Tuning a minibinder against Enterocin A Immunity

The target is Enterocin A Immunity, from Lactobacillus.

Target sequence: MEYQEYISLLEAFRLSLTAENDPNIVQIVEQINETVANLKTGKYHAVALTSQLFDVVSLVENLMAFNDLKLNAFQSKVWNKLRDATYQRYTKDGNLLNFIPFP

Starting binder, 82 residues: PPRTPEERAERRRLIRERVREEARRFGEALAADDPEVRPVDEPPEAIDRFNDQVERIADARGPDAVARFMVGNQRIMRALAQ

In silico complex, binder last:
């Protein structure tokens, strides 16, 4: 049930990224394919499921921050849905890590 | 003011110590959800690359982004949790 919703969001994002020859896009598509395959096994629950989704989400965030990745308007709309669904899950898990600022 | 080499080395050590602490917390959460989870081996250079990326993310984006990055790297986090 829940897996189908996340798989749909991941596949929609992947499809929005087709026809790109950008190494950043290639990396994202490869991660999405791996994550979708993992979700289809049904083995990833609770913490492990959130971790699988963040394999994609944190990759994209870091490519935007460090590798100048830009998404067009449609890609951004689909990306925002995936990101927001993933963040909602992370918030429900009670912030799995308590990382504080370093001096 | 820029950090001295000594301050950078100490900050790097503190970040790596905290990463190991948070990896243990993550490993406990995984075990609570799936008691069949098993140890993982990762090469030392993969662990070093991960720690270096955490350091970059901490400097450029802050602690919440570090937390999300660490949660997303389940295999490395499991290796660090051992």
């Amino acid at each position: 049930m829940e897996y189908q919703e996340y798989i749909s969001l991941l596949e929609a994002f992947r499809l929005s990224l087709t026809a790109e020859n950008d190494p950043n896009i290639v990396q994202i598509v490869e991660q999405i394919n791996e994550t979708v395959a993992n979700l289809k096994t049904g083995k990833y629950h609770a913490v492990a499921l959130t971790s699988q989704l963040f394999d994609v989400v944190s990759l994209v965030e870091n490519l935007m921050a460090f590798n100048d990745l830009k998404l067009n308007a449609f890609q951004s709309k689909v990306w925002n849905k995936l990101r927001d669904a993933t963040y909602q899950r992370y918030t429900k898990d009670g912030n799995l890590l308590n990382f504080i600022p370093f001096p | 003011p820029p950090r001295t080499p000594e301050e950078r080395a100490e900050r790097r050590r503190l970040i790596r110590e905290r990463v190991r602490e948070e990896a243990r917390r993550f490993g406990e959460a995984l075990a609570a959800d799936d008691p069949e989870v098993r140890p993982v081996d990762e090469p030392p250079e993969a662990i070093d690359r991960f720690n270096d990326q955490v350091e970059r993310i901490a400097d450029a984006r802050g602690p919440d982004a570090v937390a999300r990055f660490m949660v997303g790297n389940q295999r490395i986090m499991r290796a660090l949790a051992q």

All structures and effects on binding described here are computer predictions rather than measurements.

What happens when the binder's Gln53, in helix 2, is changed to Trp? The mutation is predicted to be severely damaging. Gln53 only grazes the target's Asn62 and Phe66, and the variant has no reliable bound position. Perhaps the large ring cannot fit there.

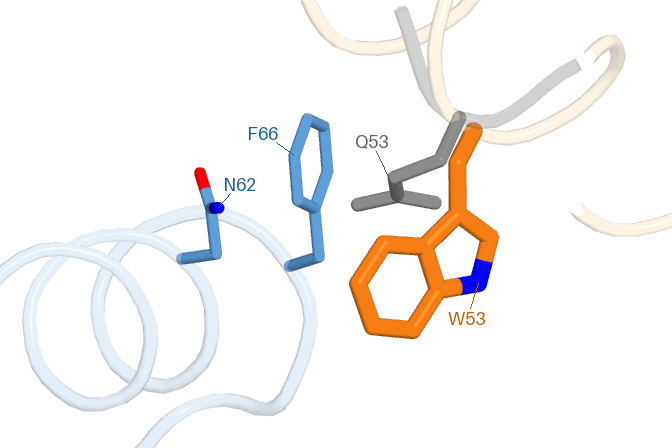
Gln53 to Trp overlaid on the earlier pose, with the old side chain gray, the new one orange, and target Asn62 and Phe66 blue. Here and below, any dashes link polar atoms that lie close in one sampled model; only those that persist from model to model count as bonds in the text.

How does Arg11 to Ile, in helix 1, fare? It is predicted to be damaging. Arg11 hydrogen-bonds to the backbone of the target's terminal Pro103, which the nonpolar Ile can only brush. The binder's Arg3 also loses its bond there, so this anchor probably weakens.

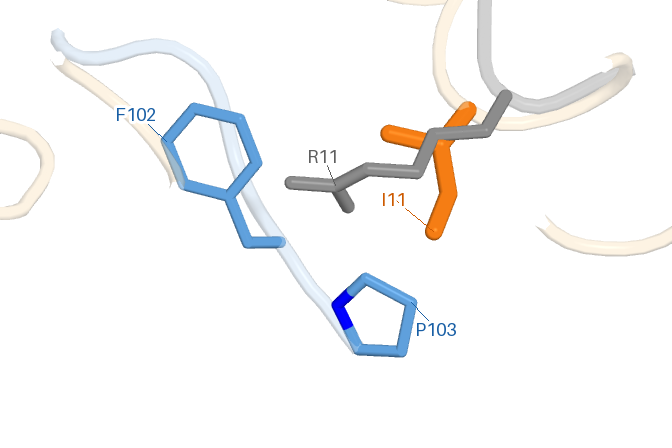
Arg11 to Ile beside target Phe102 and Pro103.

What about Glu22 to Ile, further along helix 1? The prediction is that this is damaging. Glu22 hydrogen-bonds to the target's Asn98 backbone and lies against Phe99. Ile instead touches target Leu97, Ile100 and Phe102, but this nonpolar packing apparently cannot repay the lost bond and the contacts that disappear elsewhere.

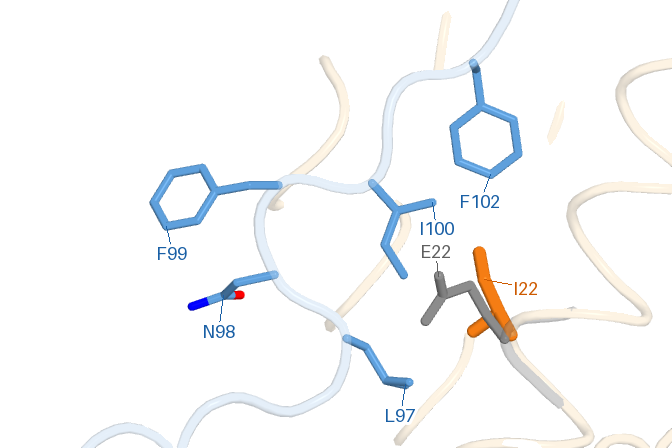
Glu22 to Ile with target Leu97, Asn98, Phe99, Ile100 and Phe102.

What does Pro63 to Trp do in helix 3? The modelled effect is damaging. Pro63 rests on the target's Pro101, and Trp adds Phe99 and Phe102, so contacts do not explain the result. Proline's rigidity may help shape this part of the binder.

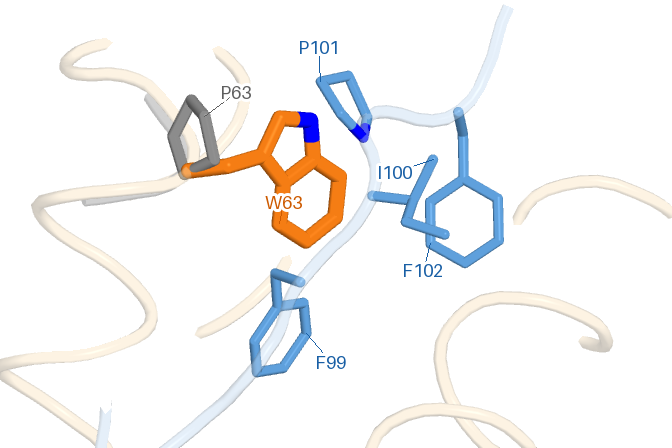
Pro63 to Trp beside target residues Phe99 through Phe102.

What follows from Asn73 to Gly, in the loop between helices 3 and 4? A severely damaging effect is predicted. Asn73 makes only glancing contact with the target's Asp55, yet the variant cannot be placed with confidence. Flexible glycine may loosen the turn.

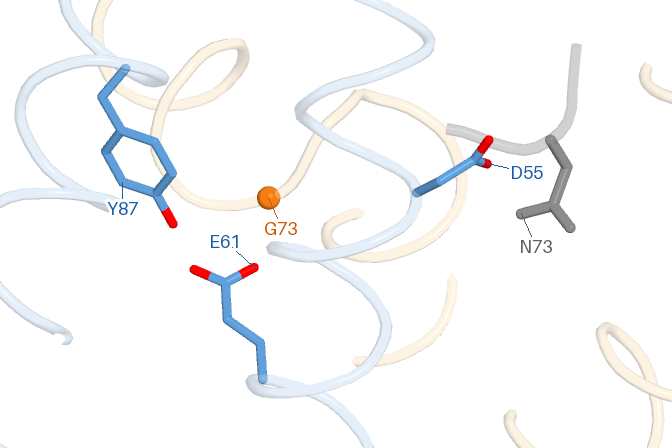
Asn73 to Gly overlaid on the earlier pose, near target Asp55, Glu61 and Tyr87.

How does the neighboring Gly72, in helix 3, respond to becoming Ile? This is predicted to be highly damaging. Gly72 skims the target's Ser51, Phe54, Asp55 and Ser58, and with Ile no dependable complex emerges. A branched side chain probably obstructs this close approach.

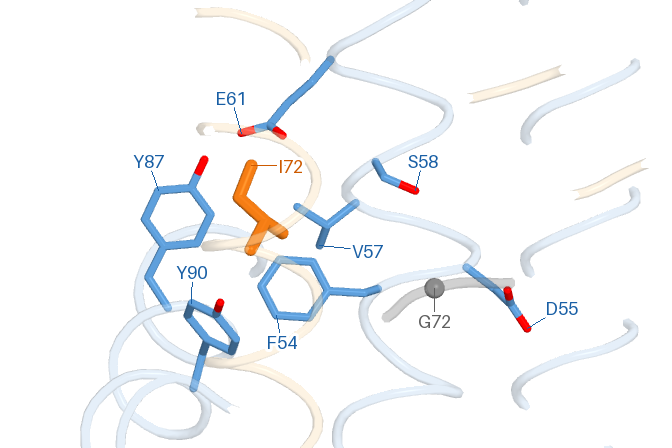
Gly72 to Ile overlaid on the earlier pose, with target residues including Phe54, Asp55 and Ser58.

What if Arg56, in helix 2, becomes Asp? The charge reversal is predicted to be very damaging. Arg56 lies against the target's Phe66, whereas the variant finds no convincing pose. Arginine's long, positive side chain suits an aromatic face, and short, negative Asp is likely a poor substitute.

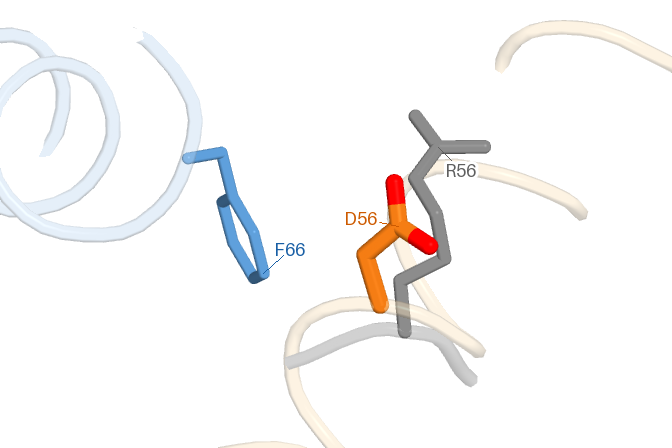
Arg56 to Asp overlaid on the earlier pose, beside target Phe66.

How does Val71 to Met, in helix 3, turn out? It is predicted to be advantageous, and the variant becomes the working design. Val71 nestles among the target's Thr50, Ser51, Phe54, Leu96 and Leu97. Met trades Leu96 for Tyr90 and keeps the backbone hydrogen bond to Ser51, suggesting that a longer, flexible chain fills this pocket better. The binder's Arg18 also gains a bond to the target's Asn98 backbone.

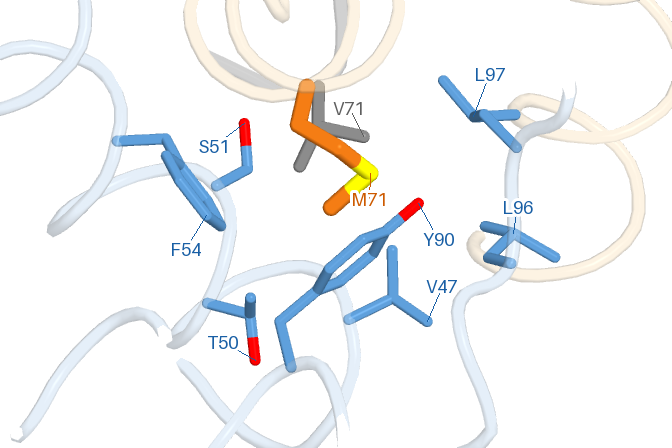
Val71 to Met among target residues including Ser51, Phe54, Tyr90 and Leu97.

With Met71 in place, what does Gly72 to His do? The predicted outcome is severely damaging. Glycine's light contact with the target helix bearing Phe54 and Asp55 gives way to an uncertain pose. As with Ile, lack of room is the likely cause.

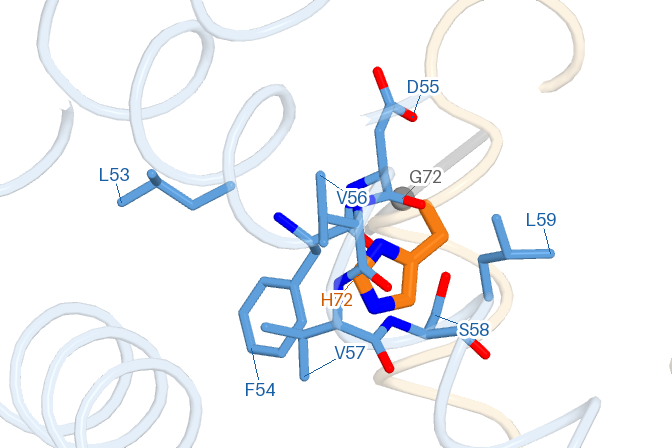
Gly72 to His overlaid on the earlier pose, against target residues Leu53 through Leu59.

What comes of Leu30 to Val, in helix 1? It is predicted to be tolerated, with essentially no change, and Leu stays. Leu30 covers the target's Val47 and Ala48, while the shorter Val just reaches Val47. Full coverage here seems dispensable.

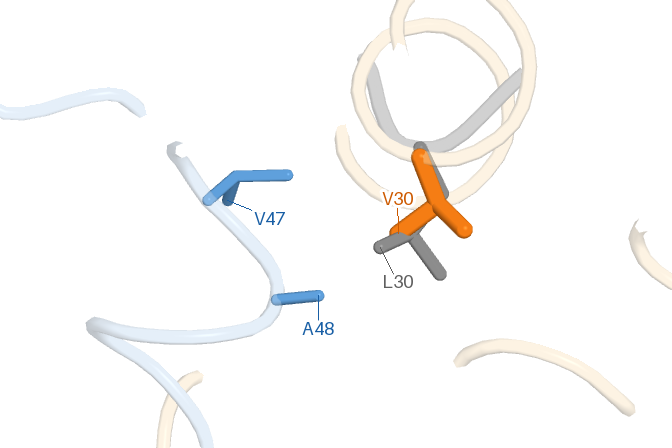
Leu30 to Val beside target Val47 and Ala48.

How about Met77 to Leu, in helix 4? This conservative swap is predicted to be highly damaging. Both residues only brush the target's Leu97, so their own contacts offer no explanation. The binder's Phe26 loses target Leu97 and its Arg68 loses packing against target Glu61, which may reflect a shift within the binder.

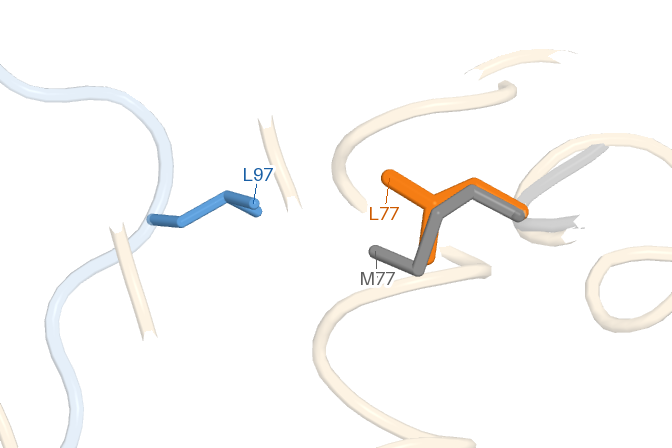
Met77 to Leu near target Leu97.

What happens with Gln53 to Ala, back in helix 2? The mutation is predicted to be damaging. Glutamine's faint contacts with the target's Asn62 and Phe66 vanish, and the binder's Arg68 again loses packing against target Glu61. Since both Trp and Ala fare worse, glutamine's intermediate size or polarity may matter.

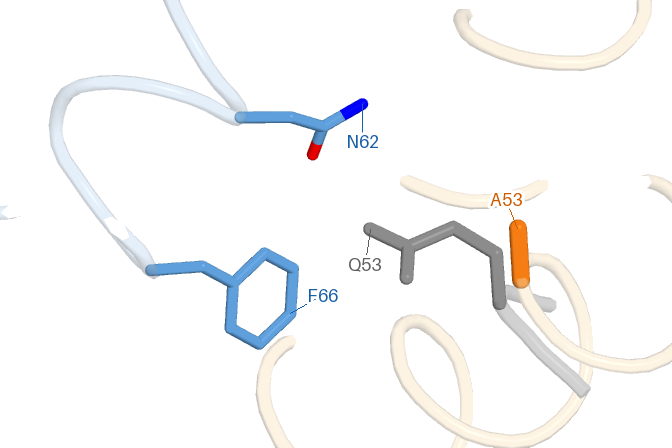
Gln53 to Ala near target Asn62 and Phe66.

What does Arg61 to Asp, also in helix 2, bring? The computed effect is severely damaging. In the working design Arg61 touches the target's Ala65, and with Asp no trustworthy pose remains. The nearby target Glu61, which formed a salt bridge with this arginine in the starting design, may repel the new negative charge.

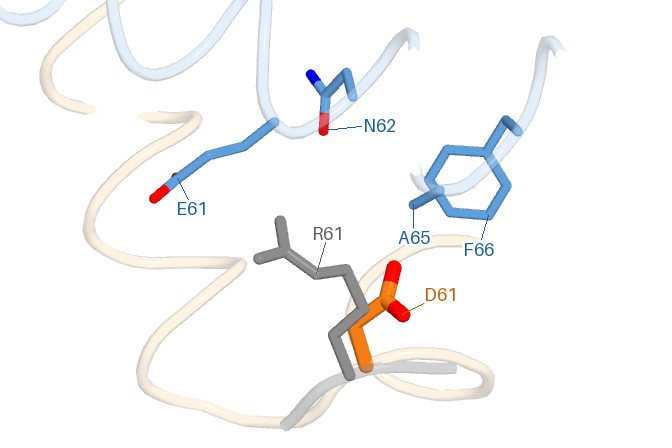
Arg61 to Asp overlaid on the earlier pose, with target Glu61, Asn62, Ala65 and Phe66.

How does Leu30 to Trp play out in helix 1? It is predicted to be damaging. Trp keeps leucine's contact with the target's Ala48 but loses Val47, and the binder's Gln74 gives up its hydrogen bond to target Ser51. Because Val is tolerated, excess bulk is a likelier problem than the missing packing.

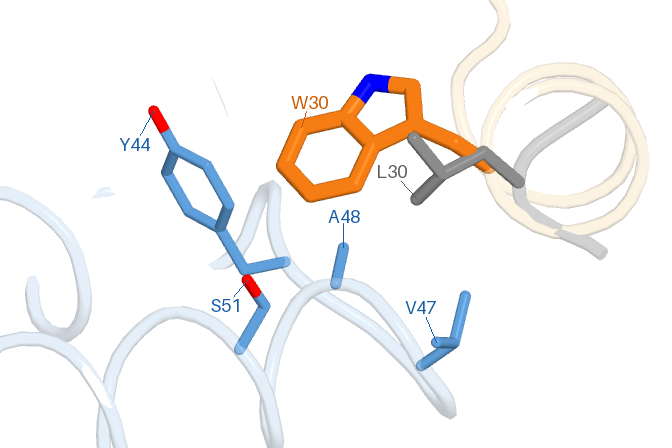
Leu30 to Trp with target Tyr44, Val47, Ala48 and Ser51.

What of Gly72 to Gln, in helix 3? This is predicted to be very damaging. Where glycine sits close to the target's Phe54, Asp55 and Ser58, Gln leaves the complex unresolved. Branched, aromatic and flexible polar replacements behave alike, pointing to space rather than chemistry as the constraint.

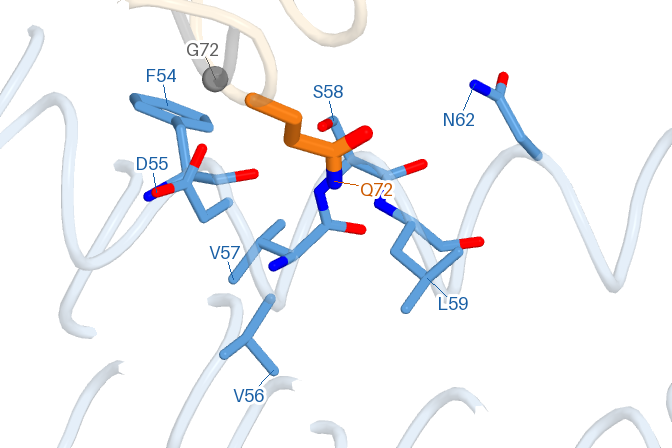
Gly72 to Gln overlaid on the earlier pose, with target residues including Phe54, Asp55, Ser58 and Asn62.

What happens when Met70, in helix 3, becomes Phe? The prediction is a highly damaging effect. Met70 touches the target's Leu97 and Phe99, while Phe touches Leu97 and Phe102. The binder's Arg18 switches its hydrogen bond from the target's Asn98 backbone to that of Ile100. The rigid ring may push the target's tail out of position.

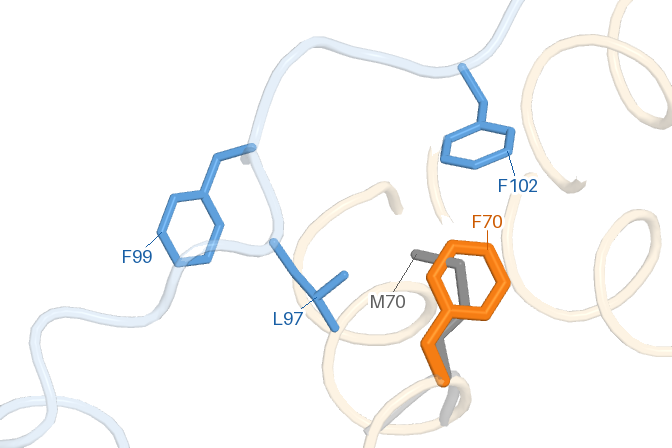
Met70 to Phe with target Leu97, Phe99 and Phe102.

And Met70 to Ala? This is predicted to be advantageous, and it joins Met71 in the working design. Ala lets go of the target's Leu97 but keeps Phe99. Helix 1 contacts rearrange, with the binder's Val19 now meeting target Phe99, Arg11 meeting Phe102 and Leu14 meeting Pro103. Taken with the Phe variant, this suggests that a small residue gives the tail room to settle.

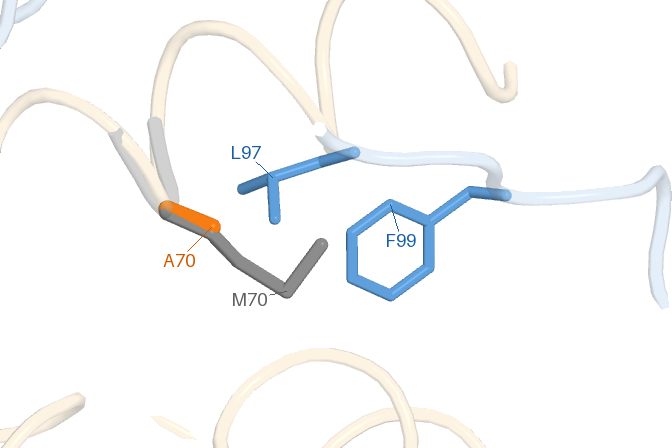
Met70 to Ala beside target Leu97 and Phe99.

What does Arg25 to Lys do in helix 1? It is predicted to be tolerated, making no real difference, so Arg is kept. Both hydrogen-bond to the target's Leu96 backbone, and either long, positive donor appears to serve.

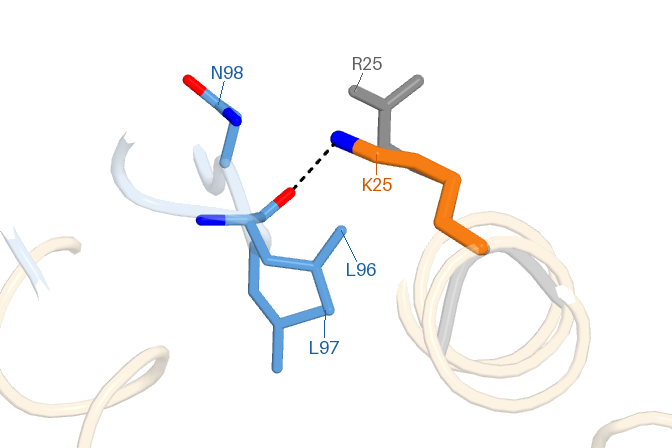
Arg25 to Lys with target Leu96, Leu97 and Asn98.

The best design overall carries Val71 to Met and Met70 to Ala. It is predicted to bind far better than the starting design, with a confidently modelled interface.

Final binder: PPRTPEERAERRRLIRERVREEARRFGEALAADDPEVRPVDEPPEAIDRFNDQVERIADARGPDAVARFAMGNQRIMRALAQ

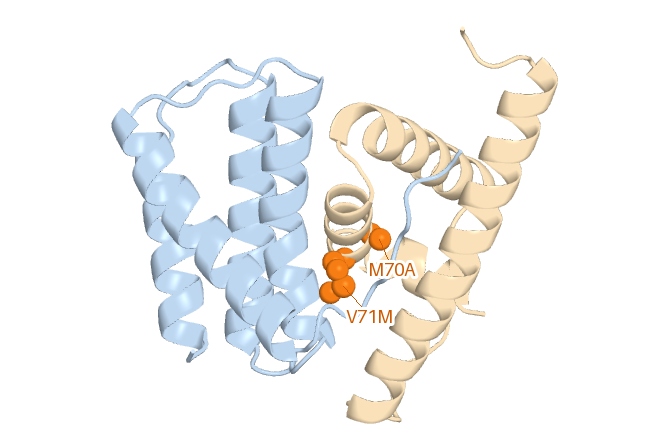
The final complex, with the target pale blue, the binder pale orange and the mutated side chains as orange spheres.

The predictions favor a binder that grips both the target's helical face and its C-terminal tail. On the face, they favor a long, flexible hydrophobic residue at binder position 71, reaching target Phe54 and Tyr90, with glycine at 72 and asparagine at 73. The binder's Arg68 pairs with target Glu61 and Tyr87, and its Gln74 bonds to Ser51, though neither was varied. Helix 2 does best with Gln53 and with arginine at 56 and 61, near target Phe66 and Ala65.

Along the tail, the predictions favor a small residue at binder position 70, proline at 63, and polar side chains that bond to the target's backbone: Arg11, Glu22, and Arg or Lys at 25. Binder position 30 accepts Leu or Val. They argue against bulky rings at 30, 53, 63 and 70, side chains at 72, Asp at 56 or 61, and trading backbone hydrogen bonds for nonpolar packing. Even lightly contacting residues such as Met77 are predicted to matter, so a small footprint is no sign that a position is free to change.